Student: The target is a UspA domain-containing protein: MAVLTAVDGESIPSNPVREGQTLADRFEEPHVVLHVMPQDVFEEFRGSTGSGGAPFASAASYGDGDGAVGGGRGGEYTVEDAERHARGVARDVVEGTFDDAADRNVVIQGRVGDPVAEILAEADRRDARYLVIGGRKRTPVGKALFGSTTQSILLDADQPVLTVMSEG

The starting nanobody, numbered sequentially, is: QVQLQESGGGLVQPGGSLRLSCAASGSEYGFTYMGWYRQDPGKGRELVALIYLRVVEIYAGSVKGRFTISRDNAKNTVYLEMSSLKPEDTAVYYCNALLQSDNDPAERFWGQGTQVTVSS

Predicted structure:
Amino acid sequence: MAVLTAVDGESIPSNPVREGQTLADRFEEPHVVLHVMPQDVFEEFRGSTGSGGAPFASAASYGDGDGAVGGGRGGEYTVEDAERHARGVARDVVEGTFDDAADRNVVIQGRVGDPVAEILAEADRRDARYLVIGGRKRTPVGKALFGSTTQSILLDADQPVLTVMSEG
Amino acid sequence: QVQLQESGGGLVQPGGSLRLSCAASGSEYGFTYMGWYRQDPGKGRELVALIYLRVVEIYAGSVKGRFTISRDNAKNTVYLEMSSLKPEDTAVYYCNALLQSDNDPAERFWGQGTQVTVSS
């Protein structure tokens, strides 16, 4: 069993990560921190680096660009590249949240796809005791209290969900 | 409403350097990614470099090792440091940003473009 926290990578330090760590420590379980790269972002990176079909591909090197940080590989931007990059985002959040990140029982995970589907699948795969997510309060001027990702997770999750809200 | 303002283009000799800047305004939320595309007249835009959530840098193969993308989060500004410029780098360079909020479809923004010309 584990405590699973999903992060969007935008808030550092991350209150959801802090709360998830507290739960994991209390239950003496691993804390899994997950970032999901959205499918449409992945498709943009893949289309930009691996298409090779543009008239200037040889001059513009579309076929040469794989998009990896710090190193080039021939060919297309792959799911494995995207998962590595998503792990980099999750790691950045954890390291920006805790001064002693290396001393904590934290597992870094990265996925690519629909954020709702991938978060719920990871929660099931990890047999998560709690799923921890961030939420952004909306103003009362006709807007939903939660974002659509948060709402969908709350409706569809089989695990207890802890929502850690922010002012925005 | 979101506005992207590019600057830093110009004429340089082969082997020269330029620094492009793109400042974003008008968003209450952070951008999922920001970066640069370039375009010759009558042709499609091609990727130059992107930076995703401040930590992942993606480059076209033709510019890898010569160009460096960076982002100043406090100023909501993305930079492209271009060195060892070649005539084939001549193009209009467009700033691009993707805003993806939890409630809305992803929304893509483009700057007006800045000309880079590399010529003897």

Tutor: Every structure and outcome here comes from prediction rather than measurement.

Student: The first trial changes binder Y to W at position 29 in CDR1 and Y to F at position 52 in CDR2. What happens?

Tutor: It ranks lower, so the starting design remains the parent. W29 keeps target R136 and adds E10. F52 still meets target M37, F45 and V89, but loses V41 and, lacking a hydroxyl, the hydrogen bond to H35. Either mutation could be responsible.

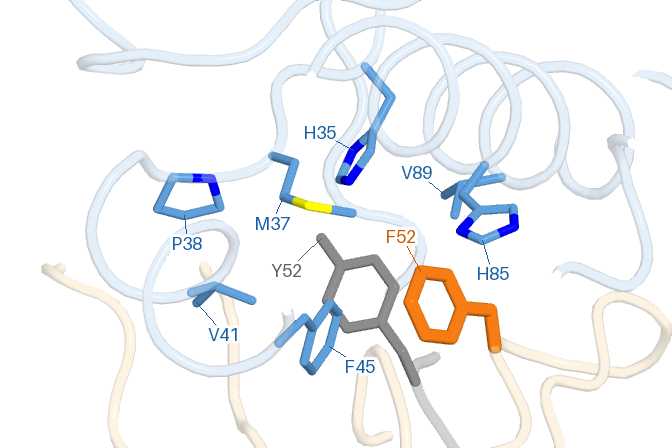
Y to F at position 52 is shown near target H35 and F45, with the old side chain gray, the new orange and target residues blue. Here and below, any dashes link polar atoms that lie close in one sampled model; the description keeps to bonds found in a majority of the models.

Student: What about Y to H at position 52 alone?

Tutor: It underperforms badly in silico, with no reliable binding arrangement. Histidine can hydrogen-bond, but is probably too short and polar to replace tyrosine against this largely hydrophobic patch.

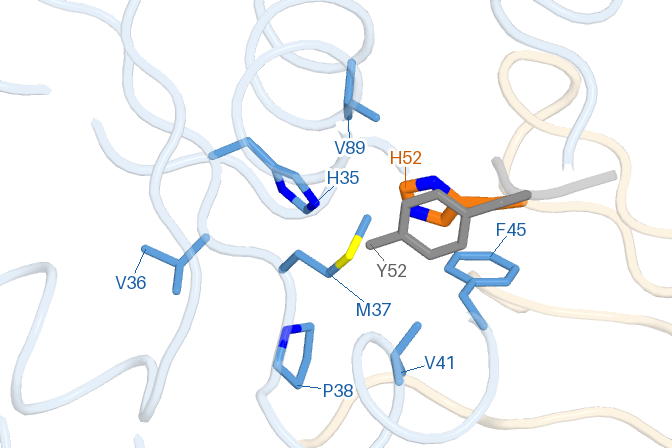
Y to H at position 52 appears with target H35, M37 and F45.

Student: And L to G at position 53, in CDR2?

Tutor: The predicted effect is positive, making this the parent. Leucine lay against target G9 and V89; glycine only grazes V89. Removing bulk may let the binder settle differently: its Y33 now meets target V41 and hydrogen-bonds to E44.

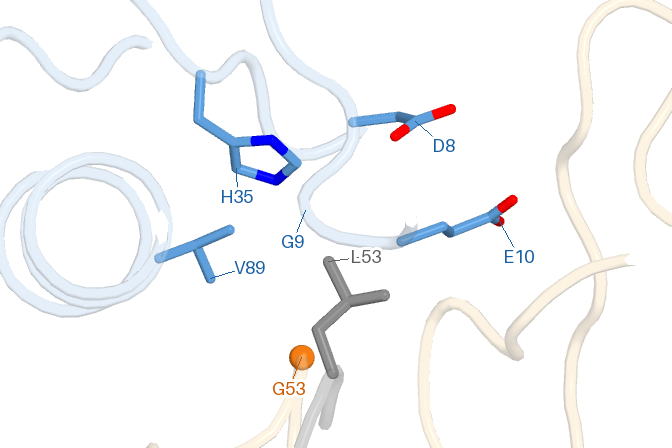
L to G at position 53 appears with target G9 and V89.

Student: Next, G to P at position 30 in CDR1, with R to Q at position 108 in CDR3?

Tutor: The pair ranks higher and is carried forward. P30 rests against target E10, which glycine hardly reached, and may stiffen the loop. Q108 gives up a salt bridge to target E44, so that bridge appears dispensable.

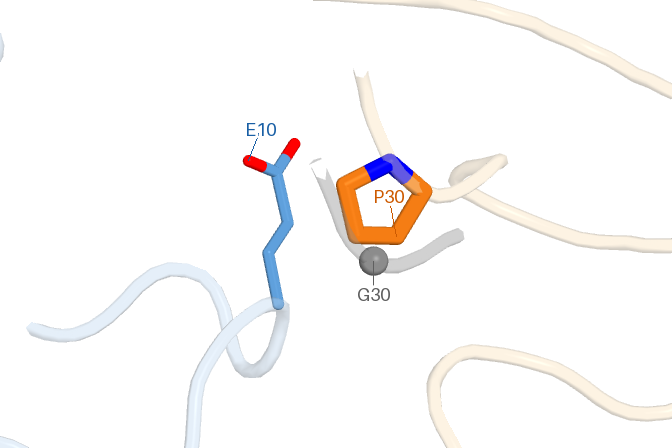
G to P at position 30 appears beside target E10.

Student: How about Y to Q at position 29 and V to L at position 56, in CDR2?

Tutor: They are expected to reduce affinity sharply. Q29 loses tyrosine's packing on target R136 and R138, while L56 keeps target H85 and V89 but loses G88. Binder R54 also loses its salt bridge to target D92. The blame can't be divided.

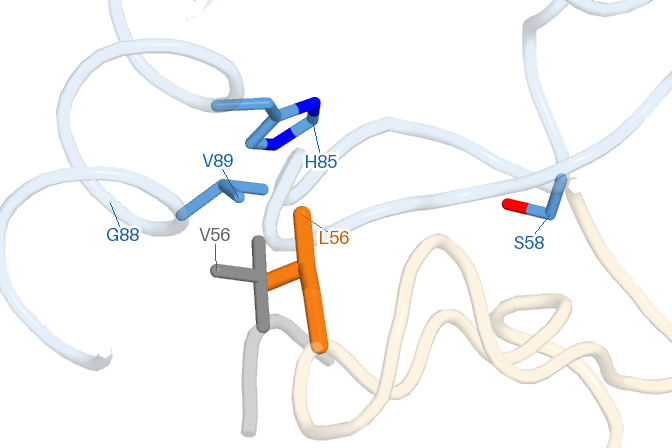
V to L at position 56 appears with target H85, G88 and V89.

Student: Then I to Q at position 58 in CDR2, with S to Y at position 101 and N to E at position 103 in CDR3?

Tutor: This ranks far lower. Y101 gains packing on target R136, and E103 trades a hydrogen bond to target G147's backbone for contact with S148. Polar Q58 loses isoleucine's close fit against target F45 and H85, a plausible but unisolated cause.

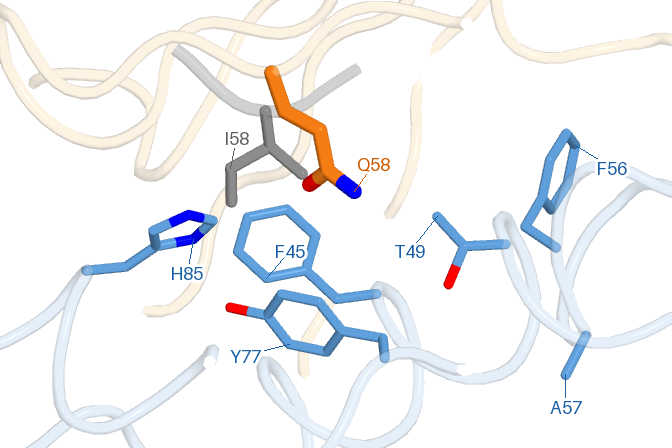
I to Q at position 58 appears with target F45, Y77 and H85.

Student: What does E to D at position 28, in CDR1, do?

Tutor: The ranking hardly moves, and the parent stays. Glutamate only brushed target R138, so the shorter aspartate, with no lasting contact, probably loses little.

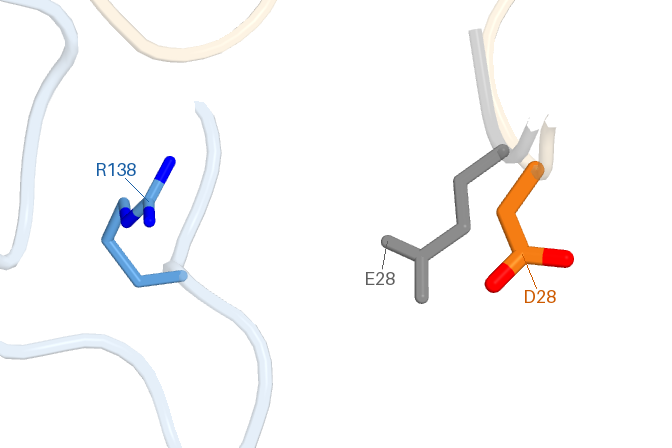
E to D at position 28 appears near target R138.

Student: And Y to R at position 29, with Q to R at position 100 in CDR3?

Tutor: This outperforms the parent in silico and replaces it. R29 exchanges packing on target R136 and R138 for a salt bridge to E10, despite R136's nearby positive charge. R100 keeps glutamine's contact with target P38 and adds a salt bridge to D40. Both charge pairings may help.

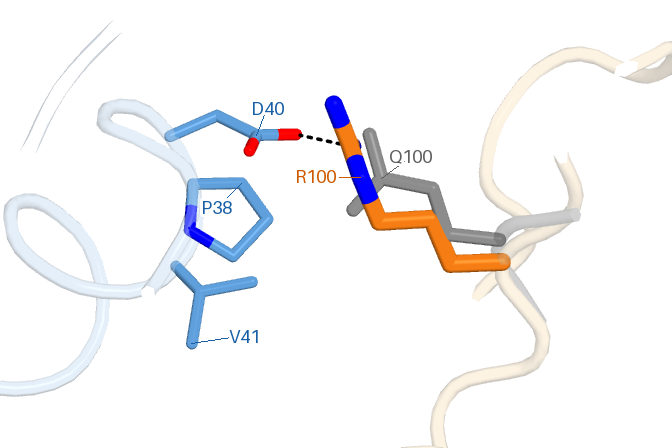
Q to R at position 100 appears with target P38 and D40.

Student: What of Y to L at position 52 and N to T at position 103?

Tutor: The predicted effect is strongly negative. Of tyrosine's target partners, L52 keeps only F45, losing H35, M37, V41 and V89. T103 swaps a hydrogen bond to target R138 for a backbone one with S148. I suspect leucine, which cannot span the patch.

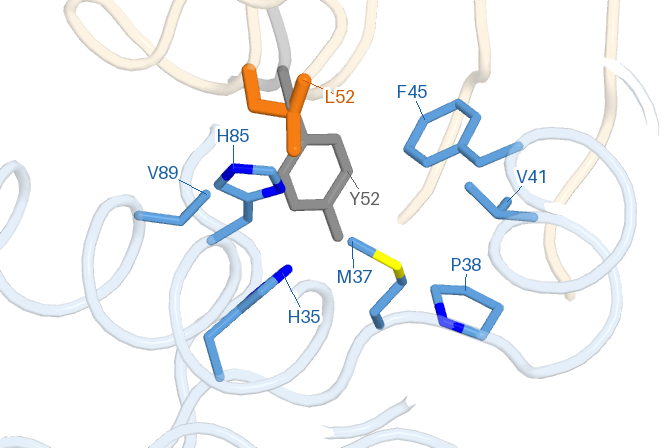
Y to L at position 52 appears with target H35, M37 and F45.

Student: Now E to P at position 57 in CDR2, with D to G at position 104 and P to E at position 105 in CDR3?

Tutor: The combination ranks higher and becomes the parent. These positions touch the target faintly or not at all, before and after, so their contacts don't explain it. Loop shape may matter, as binder N103 gains a hydrogen bond from its backbone to target S148.

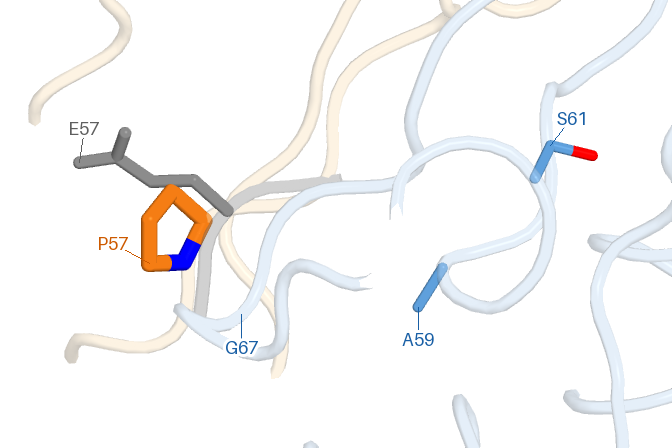
E to P at position 57 appears with target A59 and G67.

Student: How do V to I at position 55 in CDR2 and D to N at position 102 in CDR3 fare?

Tutor: They rank level with the parent and aren't kept. I55 meets target D92 as valine did. Neutral N102 loses the salt bridge to target R138 but retains the backbone hydrogen bond with S148, which may matter more.

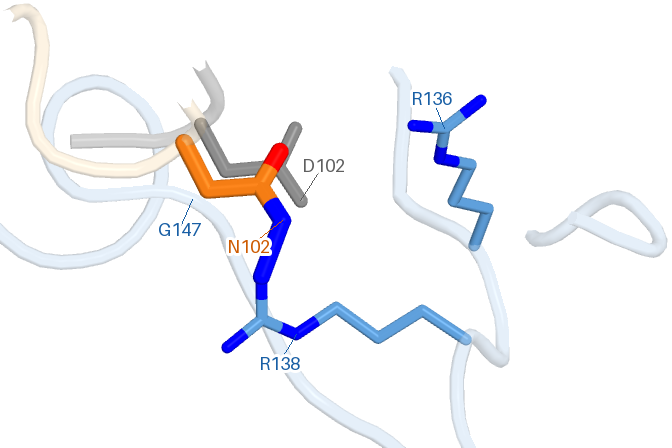
D to N at position 102 appears with target R136 and R138.

Student: And Y to M at position 52, Y to R at position 59 in CDR2, and D to R at position 102?

Tutor: They underperform severely in silico, leaving no dependable model of the complex. Methionine lacks the ring and hydroxyl that met target F45 and H35, and R102 could repel its former partner, target R138. Binder Y59 had only light contacts. These possible causes can't be separated.

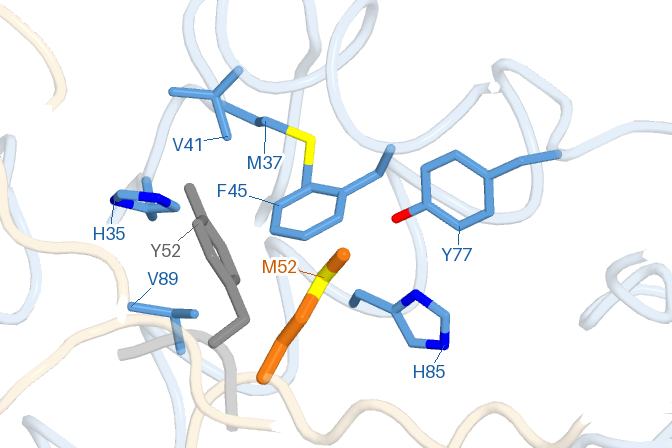
Y to M at position 52 appears with target H35, F45 and V89.

Student: What about R to M at position 100 alone?

Tutor: It is expected to reduce affinity. Methionine still lies against target P38 but cannot form the salt bridge to D40, suggesting that the charge matters. Hydrogen bonds from binder D102 and N103 to target S148 disappear too.

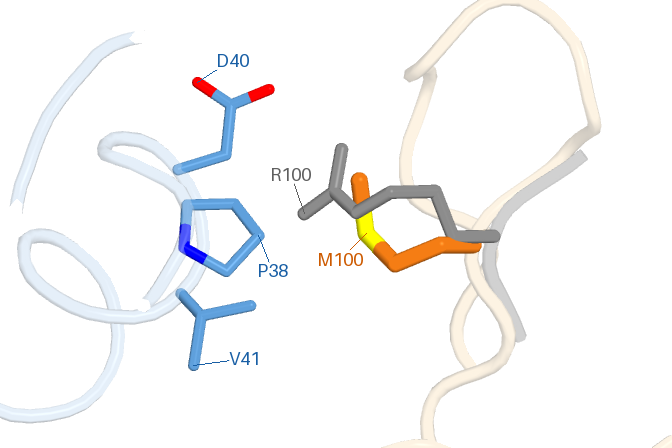
R to M at position 100 appears with target P38 and D40.

Student: Then P to S at position 30, with R to G at position 100?

Tutor: That ranks lower. S30 preserves contact with target E10, whereas G100 loses both P38 and D40. This fits the methionine result, though serine may contribute.

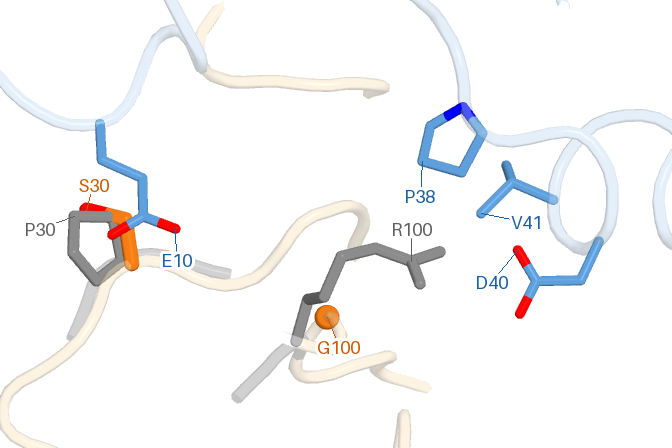
P to S at position 30 and R to G at position 100 appear with target E10, P38 and D40.

Student: How about Y to V at position 52, Y to R at position 59 and N to K at position 103?

Tutor: The predicted effect is heavily negative, and the binder can't be placed with confidence. Valine is probably too small to stretch from target H35 to F45. Binder N103 had bonded to target S148 through its backbone; the effects of K103 and R59 remain unresolved.

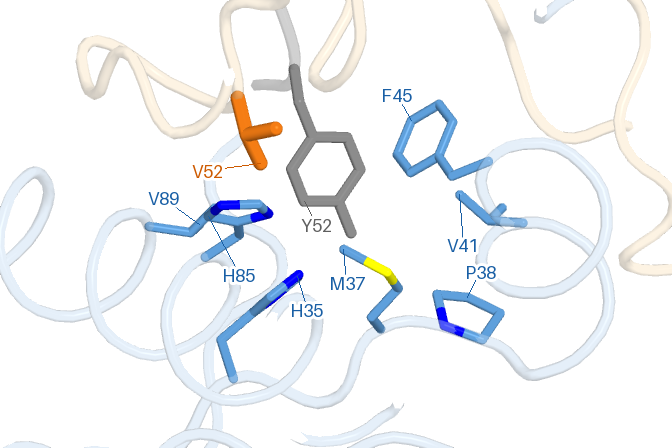
Y to V at position 52 appears with target H35, F45 and V89.

Student: And Y to S at position 59?

Tutor: The ranking is essentially unchanged, so the parent stands. Tyrosine skimmed target F56, A68 and V69, and serine skims A59, suggesting that this position needs no ring.

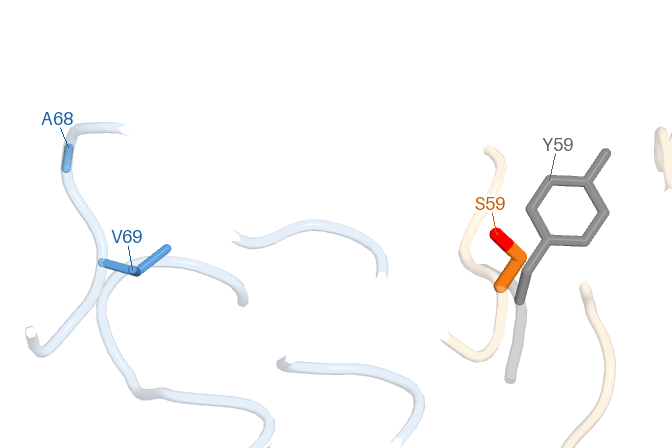
Y to S at position 59 appears with target A68 and V69.

Student: Which design is best overall?

Tutor: The parent from trial 10, which ranks far above the start and has a confidently predicted interface. It carries R29, P30, G53, P57, R100, G104, E105 and Q108: QVQLQESGGGLVQPGGSLRLSCAASGSERPFTYMGWYRQDPGKGRELVALIYGRVVPIYAGSVKGRFTISRDNAKNTVYLEMSSLKPEDTAVYYCNALLRSDNGEAEQFWGQGTQVTVSS

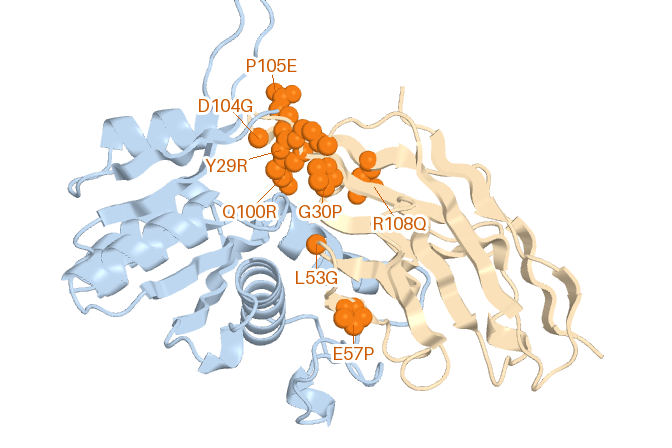
The final complex shows the target in pale blue, the binder in pale orange and mutated side chains as orange spheres.

Student: So what does this target want from a binder?

Tutor: The predictions favor tyrosine at binder position 52, hydrogen-bonding to target H35 and covering M37, V41, F45 and V89. Around it, binder Y33, L50, V56 and I58 supply hydrophobic packing across target V41, F45, H85 and V89, while position 53 does better as glycine than leucine.

They also favor arginines facing the target's acids: binder R100 to D40 and, with less direct evidence, R29 to E10 and R54 to D92. Backbone hydrogen bonds from binder positions 102 and 103 to target S148 look worth preserving.

Avoid replacing binder Y52, since every trial doing so ranks lower, or removing the charge at position 100. More tentatively, avoid a polar residue at binder position 58 or a positive one at 102.